User: How does a small protein grip exposed strand edges, where backbone groups need hydrogen-bond partners and greasy side chains lie among charged ones? My target is a Bacteroidota DUF1080 domain-containing protein.

Target: DKEYGYLATDKQFKDFELTVQFKQEANGNSGVFFHSSLEGTKITGWQAEVAPPGLHTGGIYESYGRGWLIQPDKEKEQYLKMGEWNTMKVRVVGDQVTTWLNGHEMITLKDEKIGAADGQIALQIHSGGGIKVRWKNIKISPAKS

Starting binder, with 78 residues: MILTVVLPGAKERIVIEANAPENGPVEEIREDGDRYQLIIERRRDKDGNLVRLRIKVKEDEDDPDTIEIDEVEYENLR

This is the structural model for those sequences.
Amino acid sequence: DKEYGYLATDKQFKDFELTVQFKQEANGNSGVFFHSSLEGTKITGWQAEVAPPGLHTGGIYESYGRGWLIQPDKEKEQYLKMGEWNTMKVRVVGDQVTTWLNGHEMITLKDEKIGAADGQIALQIHSGGGIKVRWKNIKISPAKS
Amino acid sequence: MILTVVLPGAKERIVIEANAPENGPVEEIREDGDRYQLIIERRRDKDGNLVRLRIKVKEDEDDPDTIEIDEVEYENLR
């Protein structure tokens, strides 16, 4: 539990659109959390995964809950540029979540629990074991509906 | 704008209050006509490793509900 570090908004978001650039070094694993609650060093909520090739970048995982809700189709793994700057977009409006990687839609998910929630947005900035992911150009806006 | 940083194994939070005039030592920088706050924190984590956290936050947003962070870097200094 205590081996993870986060950068989180205090502001709560329900419907939102987020863009961010990330670059994985070595076999970096991280995530973009949303509708989440950071209490101490524990974050509960959902994340758009950032993972090494073949490990479902752009998929949606429910932390301390249901686990994987959706993983991208295998052929979409080609859109991850390991070791280079990637652009991820996450849009949550109502109960629908969409992620994009480098302009390519990775998943679309309709989920009642996500739709009923709101919460913090967070980036995992550290995990134990020396995994490193760099982040830049983060923009978070409420989505109009 | 308030951002929270939680370091691994730490019981305490680092609270960053961007765009507030009473913030501590925060370097203001300009790039392409935009203003940014640069926050650099160096500290030892629970295991004694020296780490640096560097965050660059854009000021003066046209939309006050939009958060824009240019740079986040977390680095062991060894």
């Amino acid at each position: 539990d205590k081996e993870y570090g986060y950068l989180a908004t205090d502001k709560q978001f329900k419907d939102f659109e987020l863009t961010v650039q990330f670059k994985q070094e070595a076999n970096g694993n991280s995530g973009v959390f949303f509708h989440s609650s950071l209490e101490g060093t524990k974050i509960t909520g959902w994340q758009a995964e950032v993972a090494p090739p073949g490990l479902h970048t752009g998929g949606i995982y429910e932390s301390y809950g249901r686990g994987w809700l959706i993983q991208p189709d295998k052929e979409k793994e080609q859109y991850l540029k390991m070791g280079e700057w990637n652009t991820m977009k996450v849009r949550v409006v109502g109960d629908q979540v969409t992620t994009w990687l480098n302009g390519h839609e990775m998943i679309t998910l309709k989920d009642e629990k996500i739709g009923a929630a709101d919460g913090q947005i967070a980036l995992q900035i550290h995990s134990g074991g020396g995994i490193k992911v760099r982040w830049k150009n983060i923009k978070i806006s409420p989505a109009k509906s | 704008m308030i951002l929270t940083v939680v370091l691994p194994g730490a019981k305490e939070r680092i609270v960053i209050e961007a765009n507030a005039p009473e913030n501590g030592p925060v370097e203001e920088i300009r790039e392409d006509g935009d203003r940014y706050q640069l926050i650099i924190e160096r500290r030892r984590d629970k295991d004694g490793n020296l780490v640096r956290l560097r965050i660059k936050v854009k000021e003066d947003e046209d939309d006050p509900d939009t958060i824009e962070i240019d740079e986040v870097e977390y680095e062991n200094l060894r």

Model: In the model, the binder's first and sixth strands pair with target strands, backbone to backbone, and side chains pack between them. Every structure and outcome here is computed, with no experimental measurement behind it.

User: Binder Ile2 and Asp70 make backbone hydrogen bonds to target Asp10 and Asn137 respectively, and Ile2 also rests against Asp10. What is the expected outcome of I2T+D70N?

Model: Probably unchanged binding, so the starting design remains the current lead. Each new residue adds a hydrogen bond to its existing partner, perhaps merely replacing one made with water.

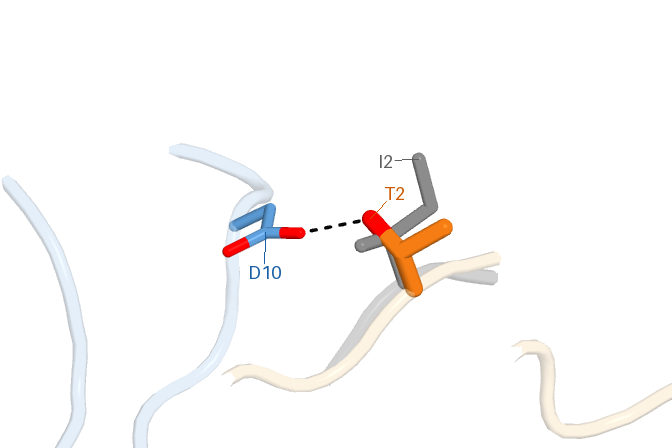
I2T beside target Asp10, with the old side chain gray, the new one orange and target residues blue. The close-ups each come from a single predicted structure, whose polar contacts are dashed; only those that persist from model to model count as bonds in the text.

User: Binder Glu73 has no steady target contact. Does E73Y sacrifice binding strength?

Model: No, predicted strength is preserved, though the mutation is not kept. Tyrosine lies against target Arg134, apparently adding little.

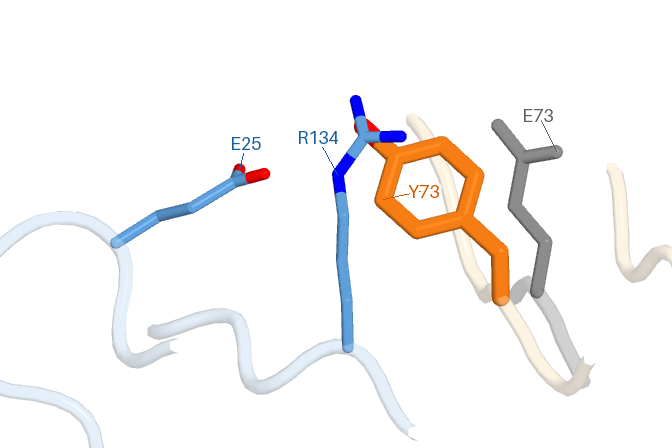
E73Y with target Glu25 and Arg134.

User: Binder Ala10 makes no lasting contact, while Val72 touches target Leu7 and pairs with Trp135's backbone. How does A10Q+V72Y compare with the current lead?

Model: It falls short in predicted affinity, with no reliable placement on the target. Tyrosine may be too bulky there, but either mutation could be responsible.

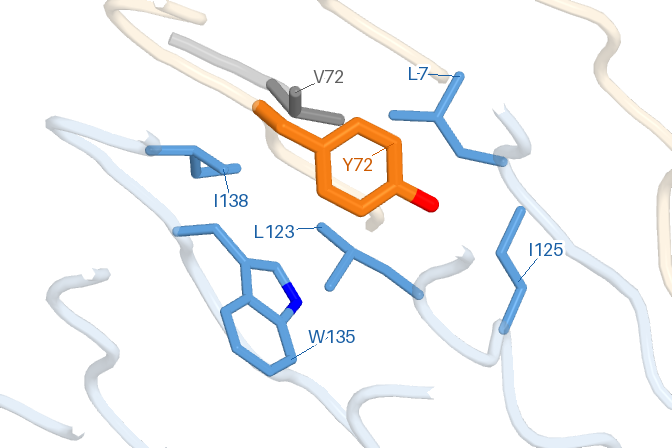
V72Y among target Leu7, Leu123, Ile125, Trp135 and Ile138.

User: Binder Leu53 grazes target Ile125. Does the binder attach better after L53Q?

Model: No, it is predicted to attach less well, and its position becomes uncertain. A polar amide probably suits this greasy neighborhood poorly.

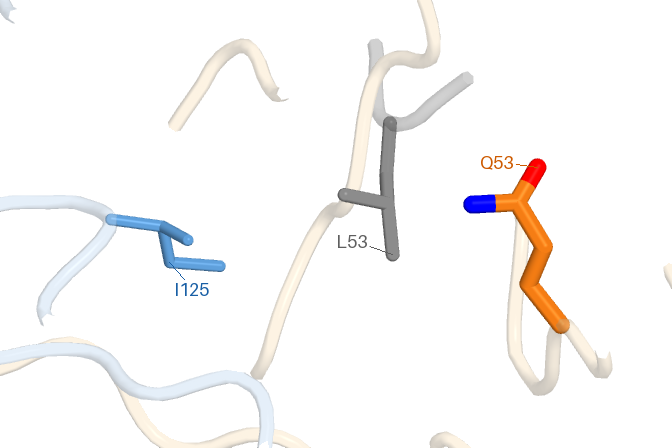
L53Q, overlaid on the earlier pose, near target Ile125.

User: Binder Asp70 pairs with target Asn137 through its backbone. Which direction does binding move with D70F?

Model: Downward, in a prediction that finds no dependable pose. Since asparagine is tolerated, the trouble is likelier a large nonpolar ring at a polar spot than the lost charge.

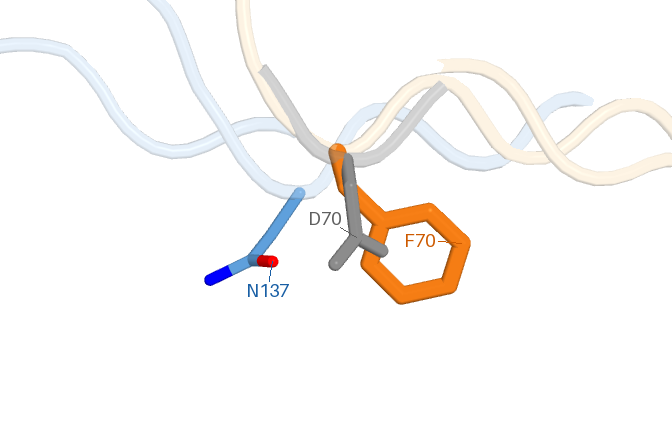
D70F beside target Asn137.

User: Binder Tyr74 leans on target His126. What should I expect from Y74K?

Model: Probably diminished binding, with no trustworthy modelled arrangement. A flexible, charged lysine presumably cannot replace the ring's flat packing surface.

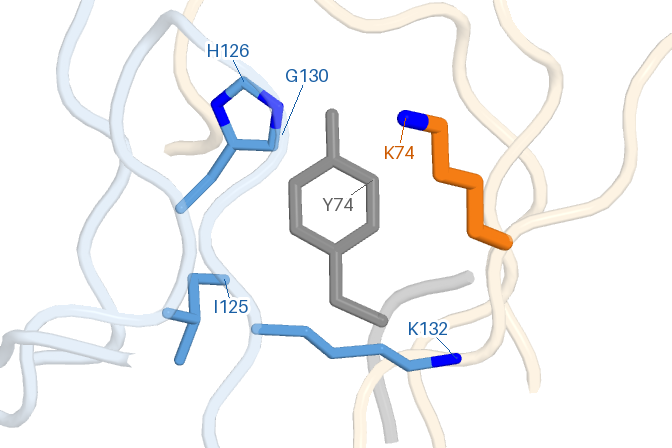
Y74K, overlaid on the earlier pose, with target Ile125, His126, Gly130 and Lys132.

User: Binder Leu3 sits against target Leu7 and Thr9. Does L3H cost binding strength?

Model: Yes, predicted strength drops, and the docking becomes unclear. Histidine's polar ring likely matches target Leu7 less well than another leucine does.

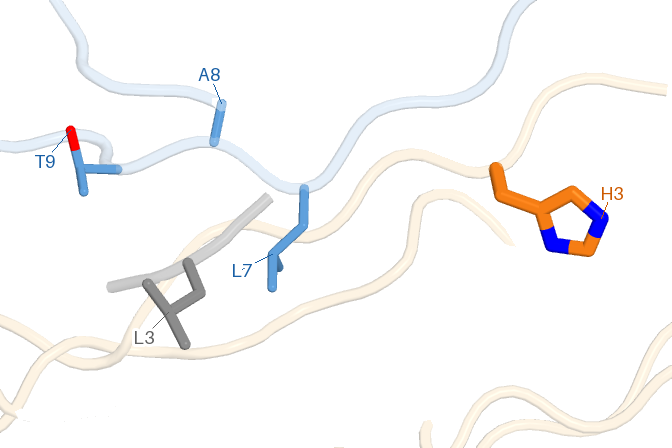
L3H, overlaid on the earlier pose, with target Leu7, Ala8 and Thr9.

User: Binder Glu22 lies in a loop with no steady target contact. How does E22K measure up?

Model: It outperforms the starting design in predicted affinity and becomes the current lead. Lys22 makes no steady contact either, so contacts do not explain the gain.

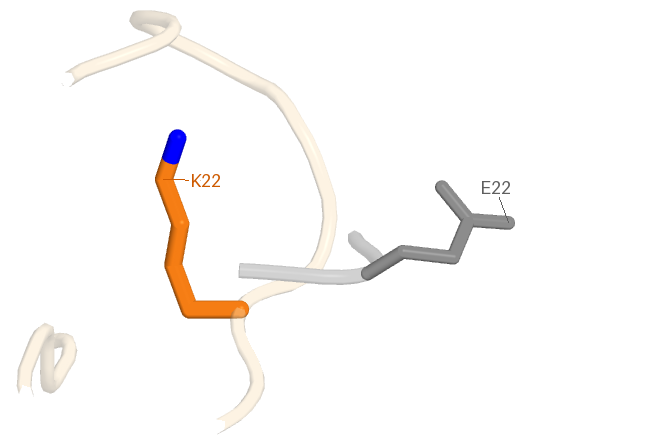
E22K, with the old binder overlaid on the new pose and no target residue nearby.

User: Binder Arg43 has no regular target partner, and Asp70 pairs with target Asn137. Is attachment better after R43Y+D70E?

Model: No, it is predicted to be weaker. Tyr43 brushes target His126, Glu70 keeps the backbone bond, and binder Val72 trades target Leu7 for Ile125. That repacking may be unfavorable, but this step cannot separate the mutations.

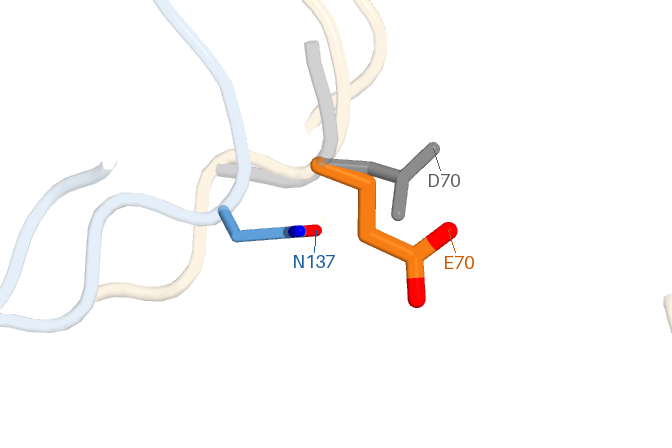
D70E beside target Asn137.

User: Binder Arg30, in the third strand, has no lasting target contact. Which way does R30G move binding?

Model: Downward, by prediction. Glycine makes no contact either; its flexibility may loosen the binder's own sheet.

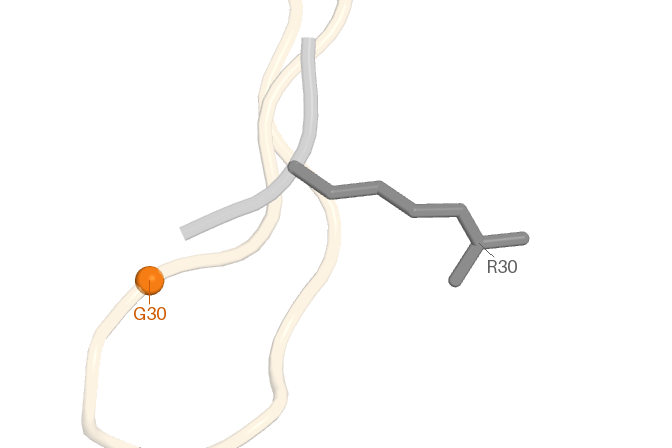
R30G, with the old binder overlaid on the new pose and no target residue nearby.

User: Binder Thr4 hydrogen-bonds to target Asp10 and Ala8's backbone, while Gly9's backbone bonds to target Glu3. What is expected of T4R+G9L?

Model: Probably greatly diminished binding, without a credible pose. Arginine might crowd the paired strands, or leucine might strain a loop that needs glycine.

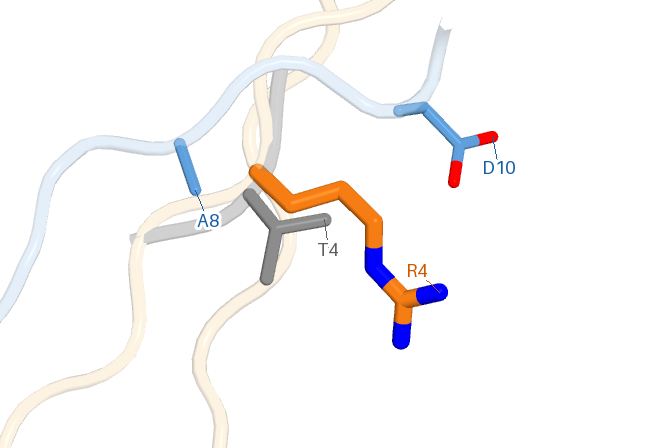
T4R with target Ala8 and Asp10.

User: In the current lead, binder Arg13 has no steady contact, and Asp70 still pairs with target Asn137. Does R13P+D70E sacrifice strength?

Model: Yes, computed strength falls. Pro13 finds no partner and Glu70 retains the backbone bond, so contacts leave this unexplained. Both variants with Glu70 fare worse, which casts suspicion on it, though it never appears alone.

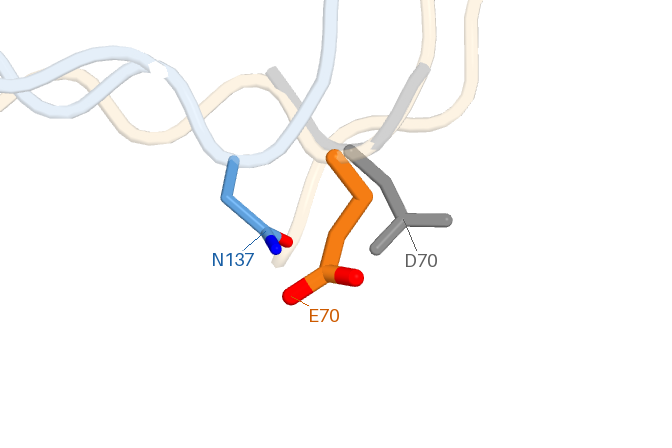
D70E next to target Asn137.

User: Binder Lys58, in the fifth strand, lacks a steady target partner. How does K58R compare with the current lead?

Model: It falls short in expected affinity. Arginine keeps the charge and also lacks a partner, leaving no evident cause.

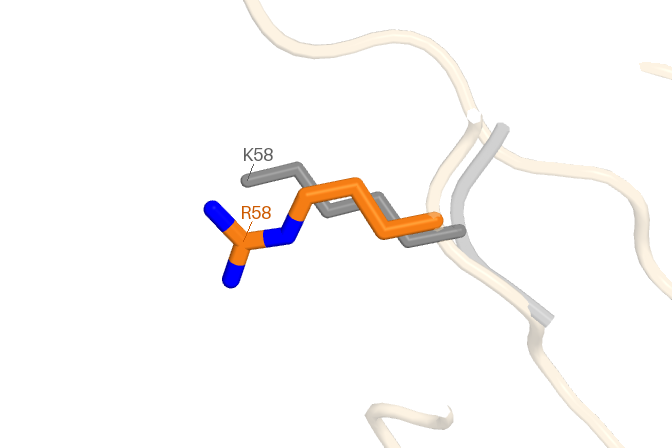
K58R, with no target residue close enough to draw.

User: Binder Glu68 lies against target Lys139, and Glu75 forms a salt bridge with target Arg134. Does E68D+E75Q improve attachment?

Model: No, predicted attachment is far poorer, with no settled pose. Aspartate has less reach and glutamine cannot form a salt bridge; either loss could matter.

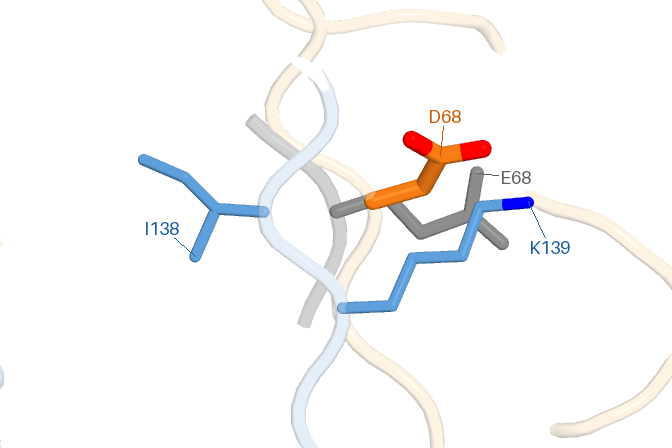
E68D with target Ile138 and Lys139.

User: Binder Tyr74 rests on target His126, and Asn76 just reaches target Lys132. Where does binding go with Y74F+N76I?

Model: Sharply upward in the prediction, making this the current lead, with E22K retained. Phe74 contacts both target Ile125 and His126, while Ile76 skims His126. Binder Arg44 gains salt bridges to target Asp1 and Glu3, binder Thr4 meets target Leu38, and binder Leu3 loses target Thr9. A greasier strand end plausibly seats better, though neither mutation can take the credit alone.

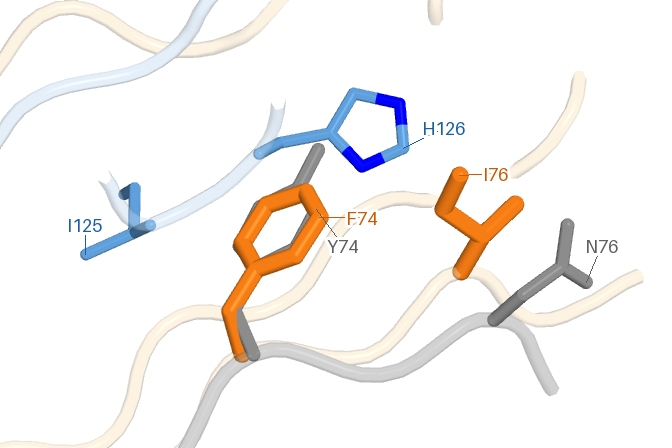
Y74F+N76I with target Ile125 and His126.

User: Binder Ile67 nestles among target Thr9, Lys11, Phe13 and Ile140, pairing with Ile140's backbone. What is the likely outcome of I67Q?

Model: Probably much weaker binding. Gln67 holds no steady contact and the modelled binder shifts, losing its Arg44 salt bridges despite new contacts such as binder Glu59 with target His126. Isoleucine seems to be a hydrophobic anchor that an amide cannot replace.

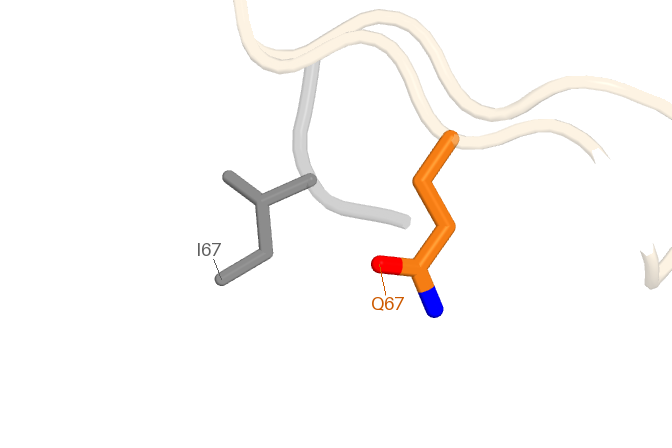
I67Q, with the old binder overlaid on the new pose and no target residue nearby.

User: Binder Pro8 fits against target Glu3, Gly5 and His126. Does P8H give up strength?

Model: Yes, a great deal by prediction, and no convincing pose remains. Proline's compact, rigid ring probably both shapes the loop and fits the space.

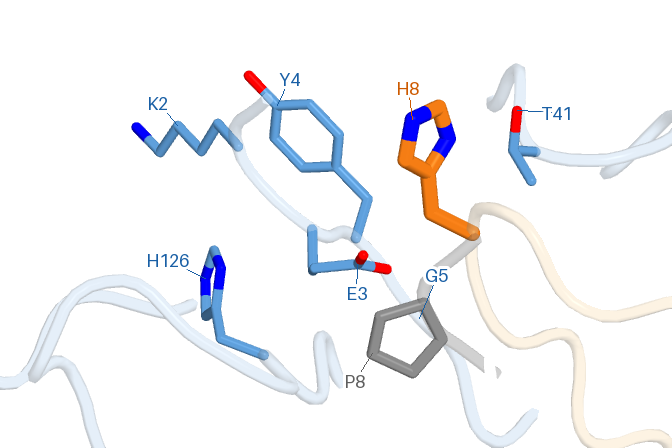
P8H with target Glu3, Gly5 and His126 among its neighbors.

User: Binder Thr4 now touches target Leu38 while pairing with Ala8, and Pro8 sits as before. How does T4I+P8Y compare with the current lead?

Model: It falls far short in predicted affinity and cannot be placed reliably. Losing proline could suffice, given P8H, so isoleucine's own effect is unknown.

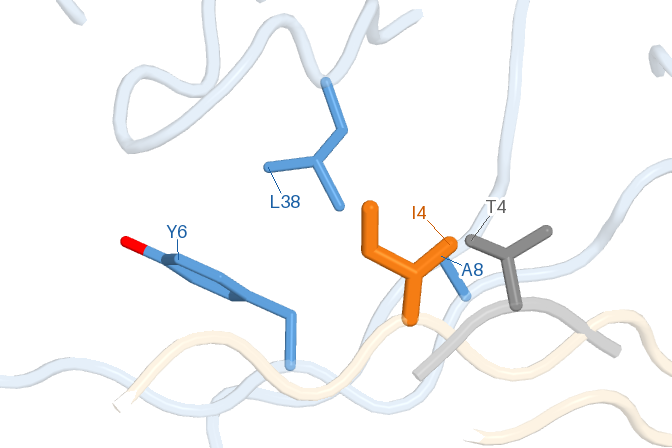
T4I with target Tyr6, Ala8 and Leu38.

User: Which design is best overall, and what does this target want?

Model: The best carries E22K+Y74F+N76I, with a confidently modelled interface and far better predicted binding than the start.

Final binder: MILTVVLPGAKERIVIEANAPKNGPVEEIREDGDRYQLIIERRRDKDGNLVRLRIKVKEDEDDPDTIEIDEVEFEILR

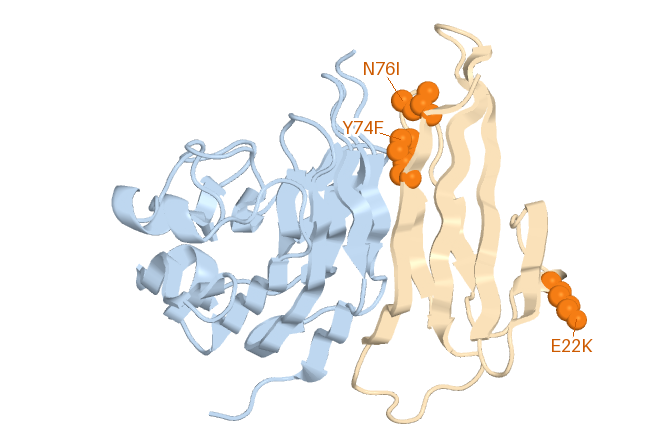
The final complex, with the target pale blue, the binder pale orange and the mutated side chains as orange spheres.

The predictions favor two paired strand edges: binder residues 2, 4 and 6 along target Asp10, Ala8 and Tyr6, and binder residues 67, 69, 70 and 72 along target Ile140, Ile138, Asn137 and Trp135.

They favor nonpolar packing from binder Ile67 by target Phe13, Leu3 and Val72 by target Leu7, and Leu53 and Phe74 by target Ile125, with Ile76 nearby. Binder position 8 suits proline, and position 70 a short polar side chain. Around the rim, the best model sets binder Arg44 and Lys46 against the target's acidic N-terminus. Binder Thr4, Gly9, Glu68 and Glu75 are worth keeping, although they change only in pairs.

The predictions disfavor polar replacements at binder positions 3, 53, 67 and 74, and large rings at 8 and 70. Residues away from the target also deserve care, since changing them moves predicted binding in both directions.